# Reshaping an antibody Fv against a bacterial helix-turn-helix protein

An arginine stands at the heart of this binding site, offering a charged tip for hydrogen bonds and a long stem for packing. It belongs to the target, a bacterial HTH cro/C1-type domain-containing protein, and both chains of the starting antibody Fv reach it. All structures and binding effects described here are computed predictions, not measurements.

Target sequence: MYLPRLRDLREDHDMTQAQIAAILGIDQRVYSIYETGKRDIPLPHLVTLADYYKVSTDYLLGREKS

Starting Fv: VH: QVQLVQSGAEVKKPGASVKVSCETSGYTFTDYQISWVRQAPGHGLEWMGWIFPFIGRTNYAQKLQGRVTMTTDTSTSTAYMELRSLRSDDTAVYYCARDYDDDTDDSYWGQGTLVTVSS VL: DIQMTQSPSSVSASVGDRVTITCRASQGIFNVLAWFQHKPGKAPKLLIYAASNLQSGVPSRFSGSGSGTDFTLTISSLQPEDFATYYCQQSLSLSYTFGQGTRLEIK

Structure prediction before any mutation:
Amino acid sequence: MYLPRLRDLREDHDMTQAQIAAILGIDQRVYSIYETGKRDIPLPHLVTLADYYKVSTDYLLGREKS
Amino acid sequence: QVQLVQSGAEVKKPGASVKVSCETSGYTFTDYQISWVRQAPGHGLEWMGWIFPFIGRTNYAQKLQGRVTMTTDTSTSTAYMELRSLRSDDTAVYYCARDYDDDTDDSYWGQGTLVTVSS
Amino acid sequence: DIQMTQSPSSVSASVGDRVTITCRASQGIFNVLAWFQHKPGKAPKLLIYAASNLQSGVPSRFSGSGSGTDFTLTISSLQPEDFATYYCQQSLSLSYTFGQGTRLEIK
């Protein structure tokens, strides 16, 4: 599932995929696979990013408040 | 243009240490992880570890734990790999590489540094 | 560490042949696998990421497949510039590992 708000938020914060991956405690290549939608992001990582960006998980999923 | 330029070839005796430098240019040094990879004669590629300059975090290959140290100098955009207690089977070409992701151009590698360990 | 085992260790083939190289992980790695090409005197080159995605600028004759533990790199019609050693690499864990390599030689 492609979640375009993951990339949008990262770029809005002027961060690389490697920097976000470090926050999640995962490899940058794994984060890149999640951000591009090649594999679904695990819920714990989605929650961590929602907390980090100060947004809801529904926002990250594109379900609300676009 | 991203460039990684490594220090020159070294000849060492068993038990010595070697420190290889990798000077980077053409990108923001702290934004990307640097891996070190070696290839012994007649052998395949062996990942040694990585360092992420942004936070100084490292992770090393299990077989090299305790013998390898990776550091950076952000003022010169340079990564370093030090391998201690050298053995003859540490003879290899050592590469630094900026790790790829799917938003970058290609992977970017240094030219390689030959380290020869002989008695 | 997650071990990556490639098969075959070497293959001799002619221009135009279809070549298949396999890579097996010692535990499940989902699709977190890359394929690299390495020629003597040159830096390794990324071909495939996430098991099946072609890196920009890589010819379409290269393809990757698989997930879990069993992965395949295929060259559909071998060209002279494809003679090289090929490596798989996992990065599911923070400690990366390469396969031992598969040497592709001209027959």

Antibody residues are labelled VH or VL and numbered sequentially along each chain, and residues without a chain label are the target's. The central arginine, Arg29, lies in a helix just after the loop from Gly25 to Asp27. Each variant is built on and compared with the template, the best design so far.

## Variant 1: VL Leu94→Val

Shortening this CDR-L3 side chain weakens the modelled interaction. The leucine rests against target loop residues Ile26 and Asp27, whereas the valine variant yields no reliable binding geometry. Valine may be too short or branch too near the backbone. Leucine stays.

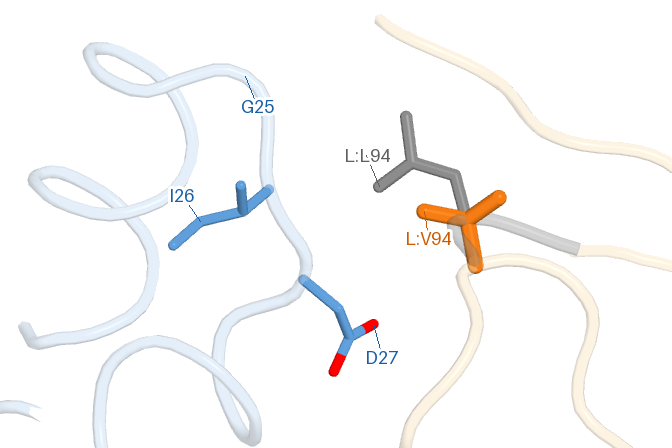
VL Leu94→Val beside target Gly25, Ile26 and Asp27, with the old side chain gray, the new one orange and target residues blue. Throughout, dashed lines are the polar contacts of just the one model drawn; the text goes by what most predictions agree on, which may be fewer bonds.

## Variant 2: VH Tyr100→Gln

With glutamine at this CDR-H3 position, the modelled interaction gets weaker. The tyrosine lies against Arg29 and makes a backbone hydrogen bond with Gln28. The variant cannot be placed with confidence, perhaps because a flexible amide lacks the broad ring face that suits an arginine.

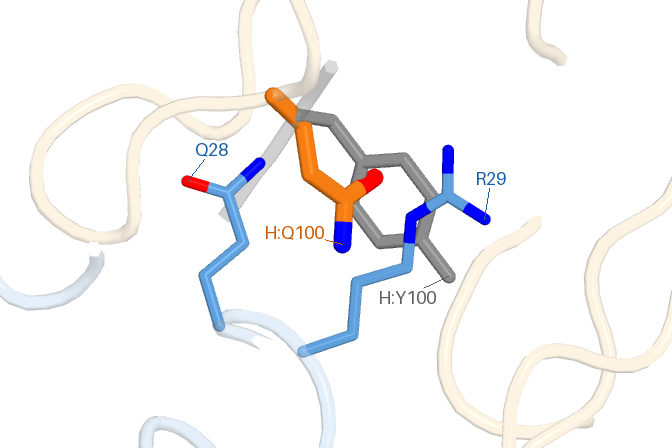
VH Tyr100→Gln with target Gln28 and Arg29.

## Variant 3: VH Phe52→Leu + VH Tyr100→Glu

Together, these substitutions make the modelled interaction weaker. In the template, VH Phe52 in CDR-H2 covers Ala18, Gln19 and Ala22 on a target helix, while VH Tyr100 meets Gln28 and Arg29. No dependable complex emerges with both rings replaced, and the separate effects cannot be told apart. Neither substitution is kept.

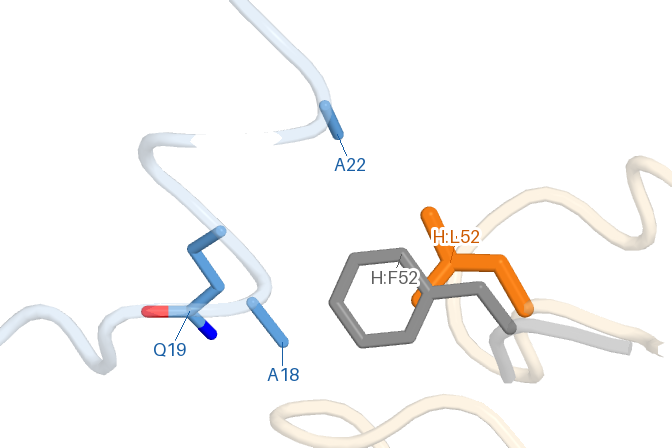
VH Phe52→Leu near target Ala18, Gln19 and Ala22, with the variant overlaid on the template's pose.

## Variant 4: VH Asp103→Ser

The modelled interaction stays about the same. This CDR-H3 aspartate forms salt bridges with Arg7 and Arg10 and touches Gln17, but also lies near the negatively charged Glu35. Serine makes no lasting contact, and VH Asp102 loses a backbone hydrogen bond to Ser32. Relief from repulsion may offset the lost attraction. The template keeps aspartate.

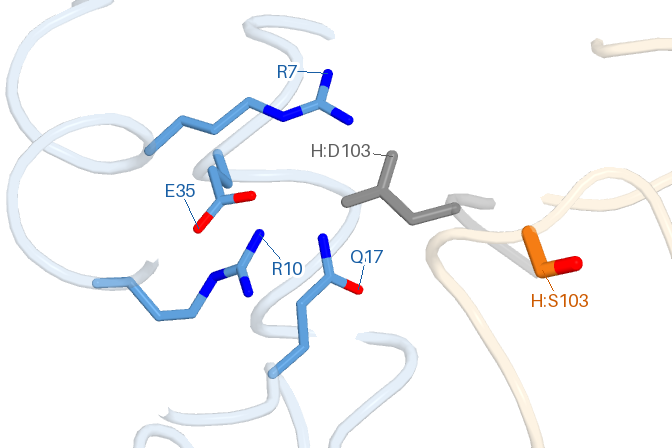
VH Asp103→Ser with target Arg7, Arg10, Gln17 and Glu35.

## Variant 5: VH Phe54→Tyr

Adding a hydroxyl to this CDR-H2 ring leaves the modelled interaction essentially unchanged. Either ring leans on Gln19, and the hydroxyl finds no new partner. Phenylalanine is retained.

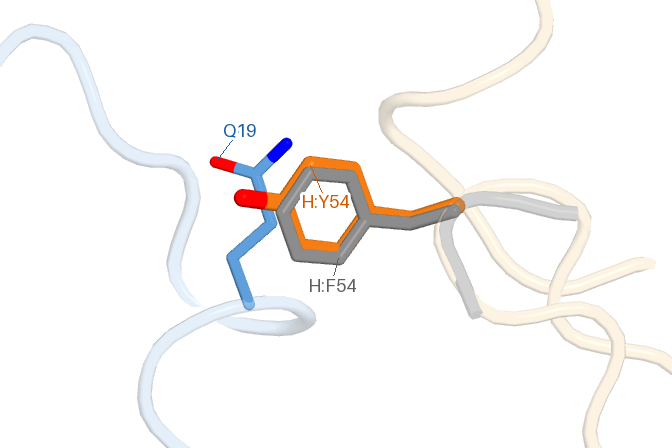
VH Phe54→Tyr beside target Gln19.

## Variant 6: VL Leu94→Ile

Isoleucine gives a weaker modelled interaction. Like valine, it leaves the binding geometry uncertain, so the fate of the contacts with Ile26 and Asp27 is unknown. Because isoleucine matches leucine in size, shape is the likelier explanation: both replacements branch at the first side-chain carbon, which may fit this loop poorly.

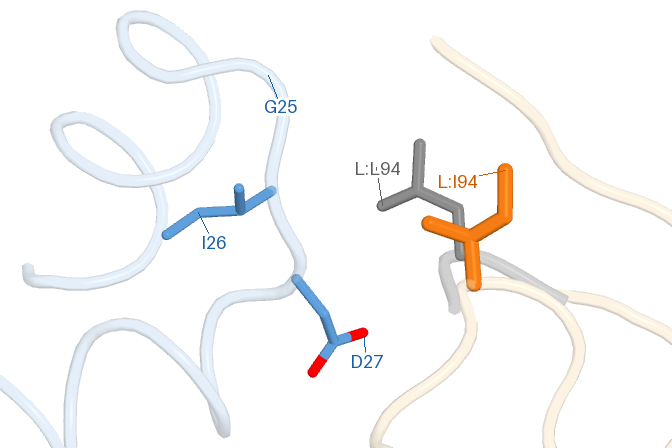
VL Leu94→Ile next to target Gly25, Ile26 and Asp27.

## Variant 7: VH Arg57→Ile

This CDR-H2 substitution strengthens the modelled interaction and enters the template. The arginine only grazes Ala22 and Gly25, and the isoleucine has no persistent contact at this stage, so local contacts do not explain the gain.

Elsewhere, VH Thr30 gains a backbone hydrogen bond to Gln19, VH Asp101 bonds to Gln28, and the backbone bond of VH Tyr100 moves from Gln28 to Arg29. VH Asp99 and VH Asp102 lose backbone bonds. Removing a long, charged side chain from the rim may let the Fv settle differently.

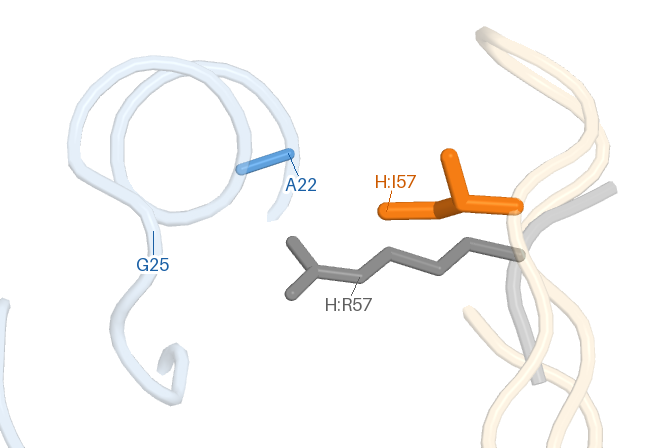
VH Arg57→Ile near target Ala22 and Gly25.

## Variant 8: VH Phe52→Ser

The modelled interaction gets stronger with serine, which is carried forward. The ring's packing against Ala18, Gln19 and Ala22 shrinks to a faint touch on Ala22, and some other contacts go, including the hydrogen bond from VH Asp31 to Gln19. In exchange, VH Gln33 gains hydrogen bonds with Asp27 and Gln28. A plausible reading is that the small residue makes room for CDR-H1 to engage.

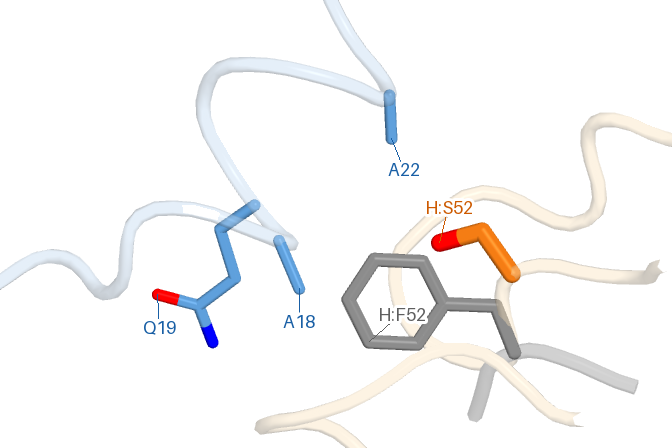
VH Phe52→Ser with target Ala18, Gln19 and Ala22.

## Variant 9: VH Tyr100→Leu

Leucine here weakens the modelled interaction. It merely brushes Gln28, giving up the tyrosine's backbone hydrogen bond there and its packing on Arg29. Neighbouring contacts with Gln28 and Gln17 also fade, although VH Ile55 reaches Ile23. Since glutamine also fares poorly, the position seems to need the ring's shape more than polarity or hydrophobicity alone.

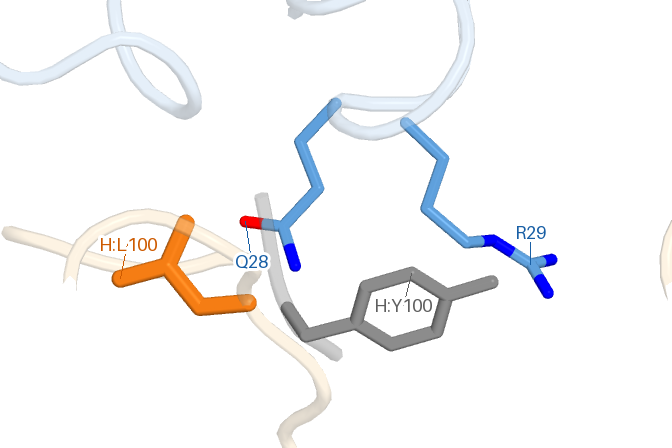
VH Tyr100→Leu beside target Gln28 and Arg29.

## Variant 10: VH Ser35→Gly

Removing this side chain at the end of CDR-H1 makes the modelled interaction weaker. Serine only skims Arg29, and glycine has no stable target contact. VH Asp101 loses its hydrogen bond to Gln28, while VH Asp102 gains a backbone bond to Gln17. The serine, which stays, may help indirectly by supporting CDR-H3.

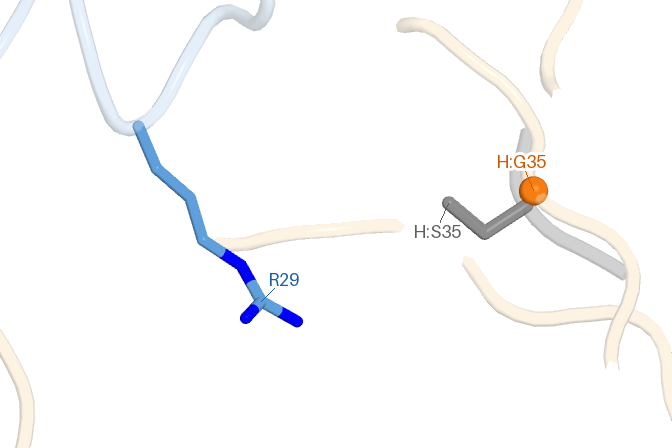
VH Ser35→Gly near target Arg29.

## Variant 11: VH Asp101→Thr

A weaker modelled interaction follows this CDR-H3 substitution. Aspartate sits against Gln17 and hydrogen-bonds to Gln28, whereas threonine only rests on Gln28. The adjacent VH Asp102 trades a salt bridge with Arg7 for contacts with Ser32 and Thr36. Threonine's hydroxyl apparently cannot stand in for the carboxylate as a partner for glutamine.

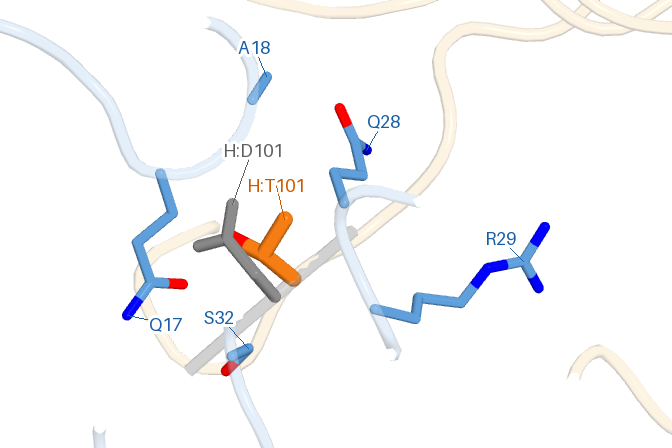
VH Asp101→Thr among target Gln17, Ala18, Gln28, Arg29 and Ser32.

## Variant 12: VH Asp101→Glu

The modelled interaction becomes far weaker. Glutamate preserves the charge but adds a methylene group, and no trustworthy arrangement of the complex results. Read alongside the threonine variant, this suggests that the space by Gln17 and Gln28 calls for a carboxylate at aspartate's short reach. Aspartate remains.

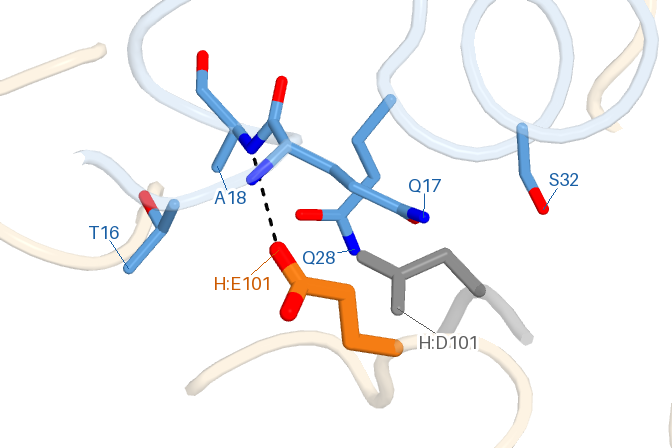
VH Asp101→Glu among target Thr16, Gln17, Ala18, Gln28 and Ser32.

## Variant 13: VH Gln33→Tyr + VH Asp103→Glu

This pair makes the modelled interaction stronger, and both substitutions join the template. In CDR-H1, the glutamine engages only Asp27 and Gln28. Tyrosine gives up the hydrogen bond to Asp27 but extends the packing to Ala18, Ala21, Ala22 and Ile26, and hydrogen-bonds to the backbone of Ala21, Ala22 and Ile26. Such a site suits tyrosine, since alanines leave room for a ring and a helix end exposes backbone groups to a hydroxyl.

VH Glu103 keeps the salt bridges with Arg7 and Arg10 and touches Gln17, but now approaches Glu11 as well as Glu35. The contacts point to tyrosine as the source of the gain, although this variant alone cannot establish that.

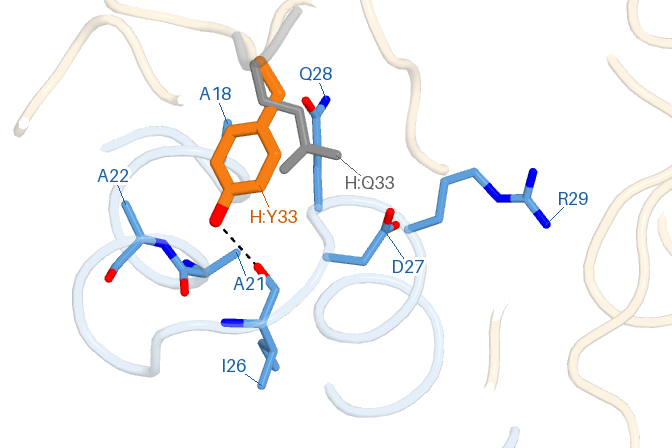
VH Gln33→Tyr with target Ala18, Ala21, Ala22 and Ile26 through Arg29.

## Variant 14: VL Tyr96→Asn

Asparagine at this CDR-L3 position strengthens the modelled interaction and is adopted. The tyrosine touches and hydrogen-bonds to Asp27, while asparagine bonds to Arg29 instead. VH Asp99 also regains packing and a salt bridge with Arg29, and VH Asp31 recovers its bond to Gln19. Some contacts with Gln28, Ser32 and Thr36 are lost. The smaller side chain probably lets the arginine settle among polar partners from both chains.

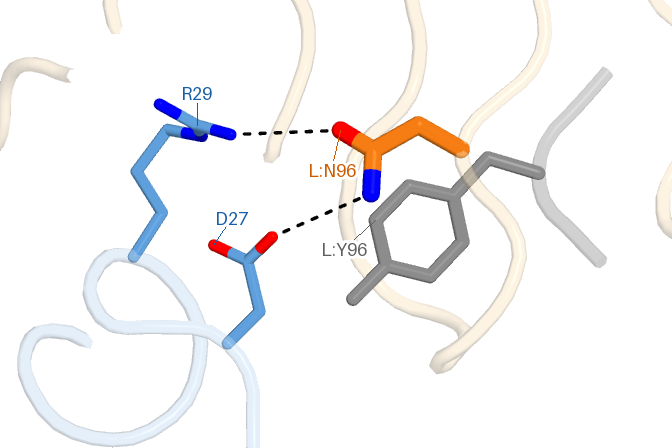
VL Tyr96→Asn beside target Asp27 and Arg29.

## Variant 15: VH Glu103→Asp

Returning to aspartate makes little difference to the modelled interaction. Both acids pair with Arg7 and Arg10, touch Gln17 and lie near Glu35, though the shorter one avoids Glu11. Their equivalence here supports VH Tyr33 as the main contributor in variant 13. The template keeps glutamate.

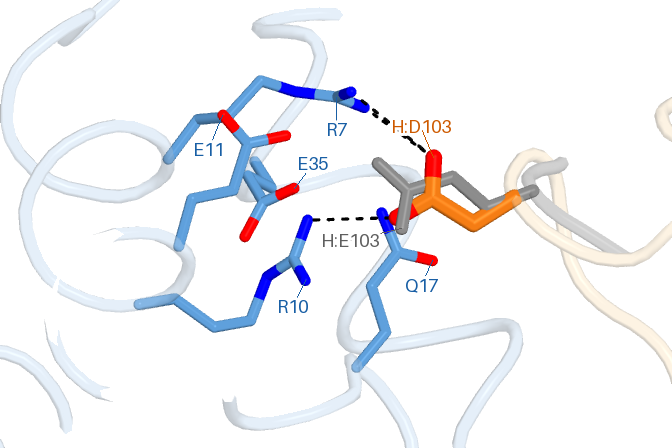
VH Glu103→Asp with target Arg7, Arg10, Glu11, Gln17 and Glu35.

## Variant 16: VL Leu92→Phe

The modelled interaction holds roughly level. This CDR-L3 leucine has only glancing contact with Val30, Ile33 and Arg39, whereas phenylalanine lies against Arg39 in a target loop. However, VH Tyr100 and VL Asn96 lose their hydrogen bonds to Arg29, so a gain at the edge may be cancelled at the centre. Leucine stays.

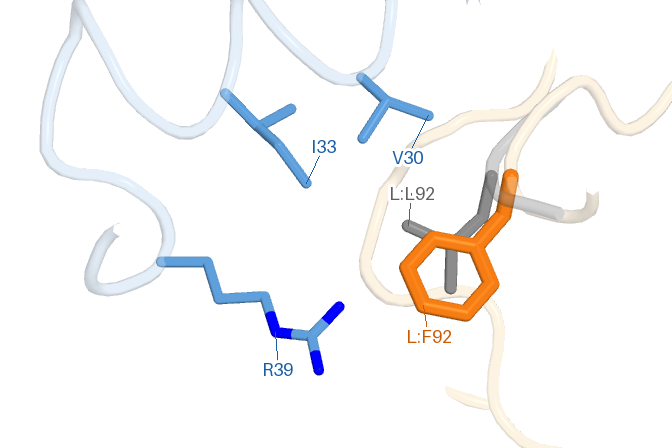
VL Leu92→Phe near target Val30, Ile33 and Arg39.

## The resulting design

The best design is variant 14, which carries VH Gln33→Tyr + VH Phe52→Ser + VH Arg57→Ile + VH Asp103→Glu + VL Tyr96→Asn. Its modelled interaction is far stronger than that of the starting Fv, and its interface is predicted with confidence.

Final Fv: VH: QVQLVQSGAEVKKPGASVKVSCETSGYTFTDYYISWVRQAPGHGLEWMGWISPFIGITNYAQKLQGRVTMTTDTSTSTAYMELRSLRSDDTAVYYCARDYDDETDDSYWGQGTLVTVSS VL: DIQMTQSPSSVSASVGDRVTITCRASQGIFNVLAWFQHKPGKAPKLLIYAASNLQSGVPSRFSGSGSGTDFTLTISSLQPEDFATYYCQQSLSLSNTFGQGTRLEIK

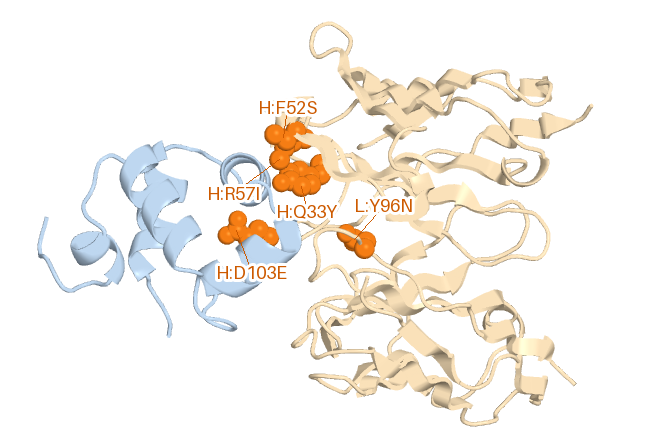
The whole final complex, with the target pale blue, the Fv pale orange and side chains that differ from the start as orange spheres.

## What this target wants from a binder

The predictions favor surrounding Arg29 with complementary groups: an aromatic ring at VH Tyr100, a carboxylate at VH Asp99, and small hydrogen-bonding side chains at VL Ser91 and VL Asn96. Beside them, Gln17 and Gln28 are best served by the short acid VH Asp101.

The patch from Ala18 to Ile26 favors VH Tyr33, which combines packing with hydrogen bonds to the target backbone. Nearby, the models prefer the small VH Ser52 to phenylalanine and the uncharged VH Ile57 to arginine, with that isoleucine resting on Ala22 and Gly25 in the final complex. VH position 103 is tolerant despite its salt bridges, and the substitutions tried at VH 54 and VL 92 change little.

The predictions argue against replacing the ring at VH 100, putting glutamate or threonine at VH 101, reducing VH Ser35 to glycine, or exchanging VL Leu94 for valine or isoleucine. At VH 101 and VL 94 especially, they favor a particular side-chain shape, and matching charge or hydrophobicity is not enough.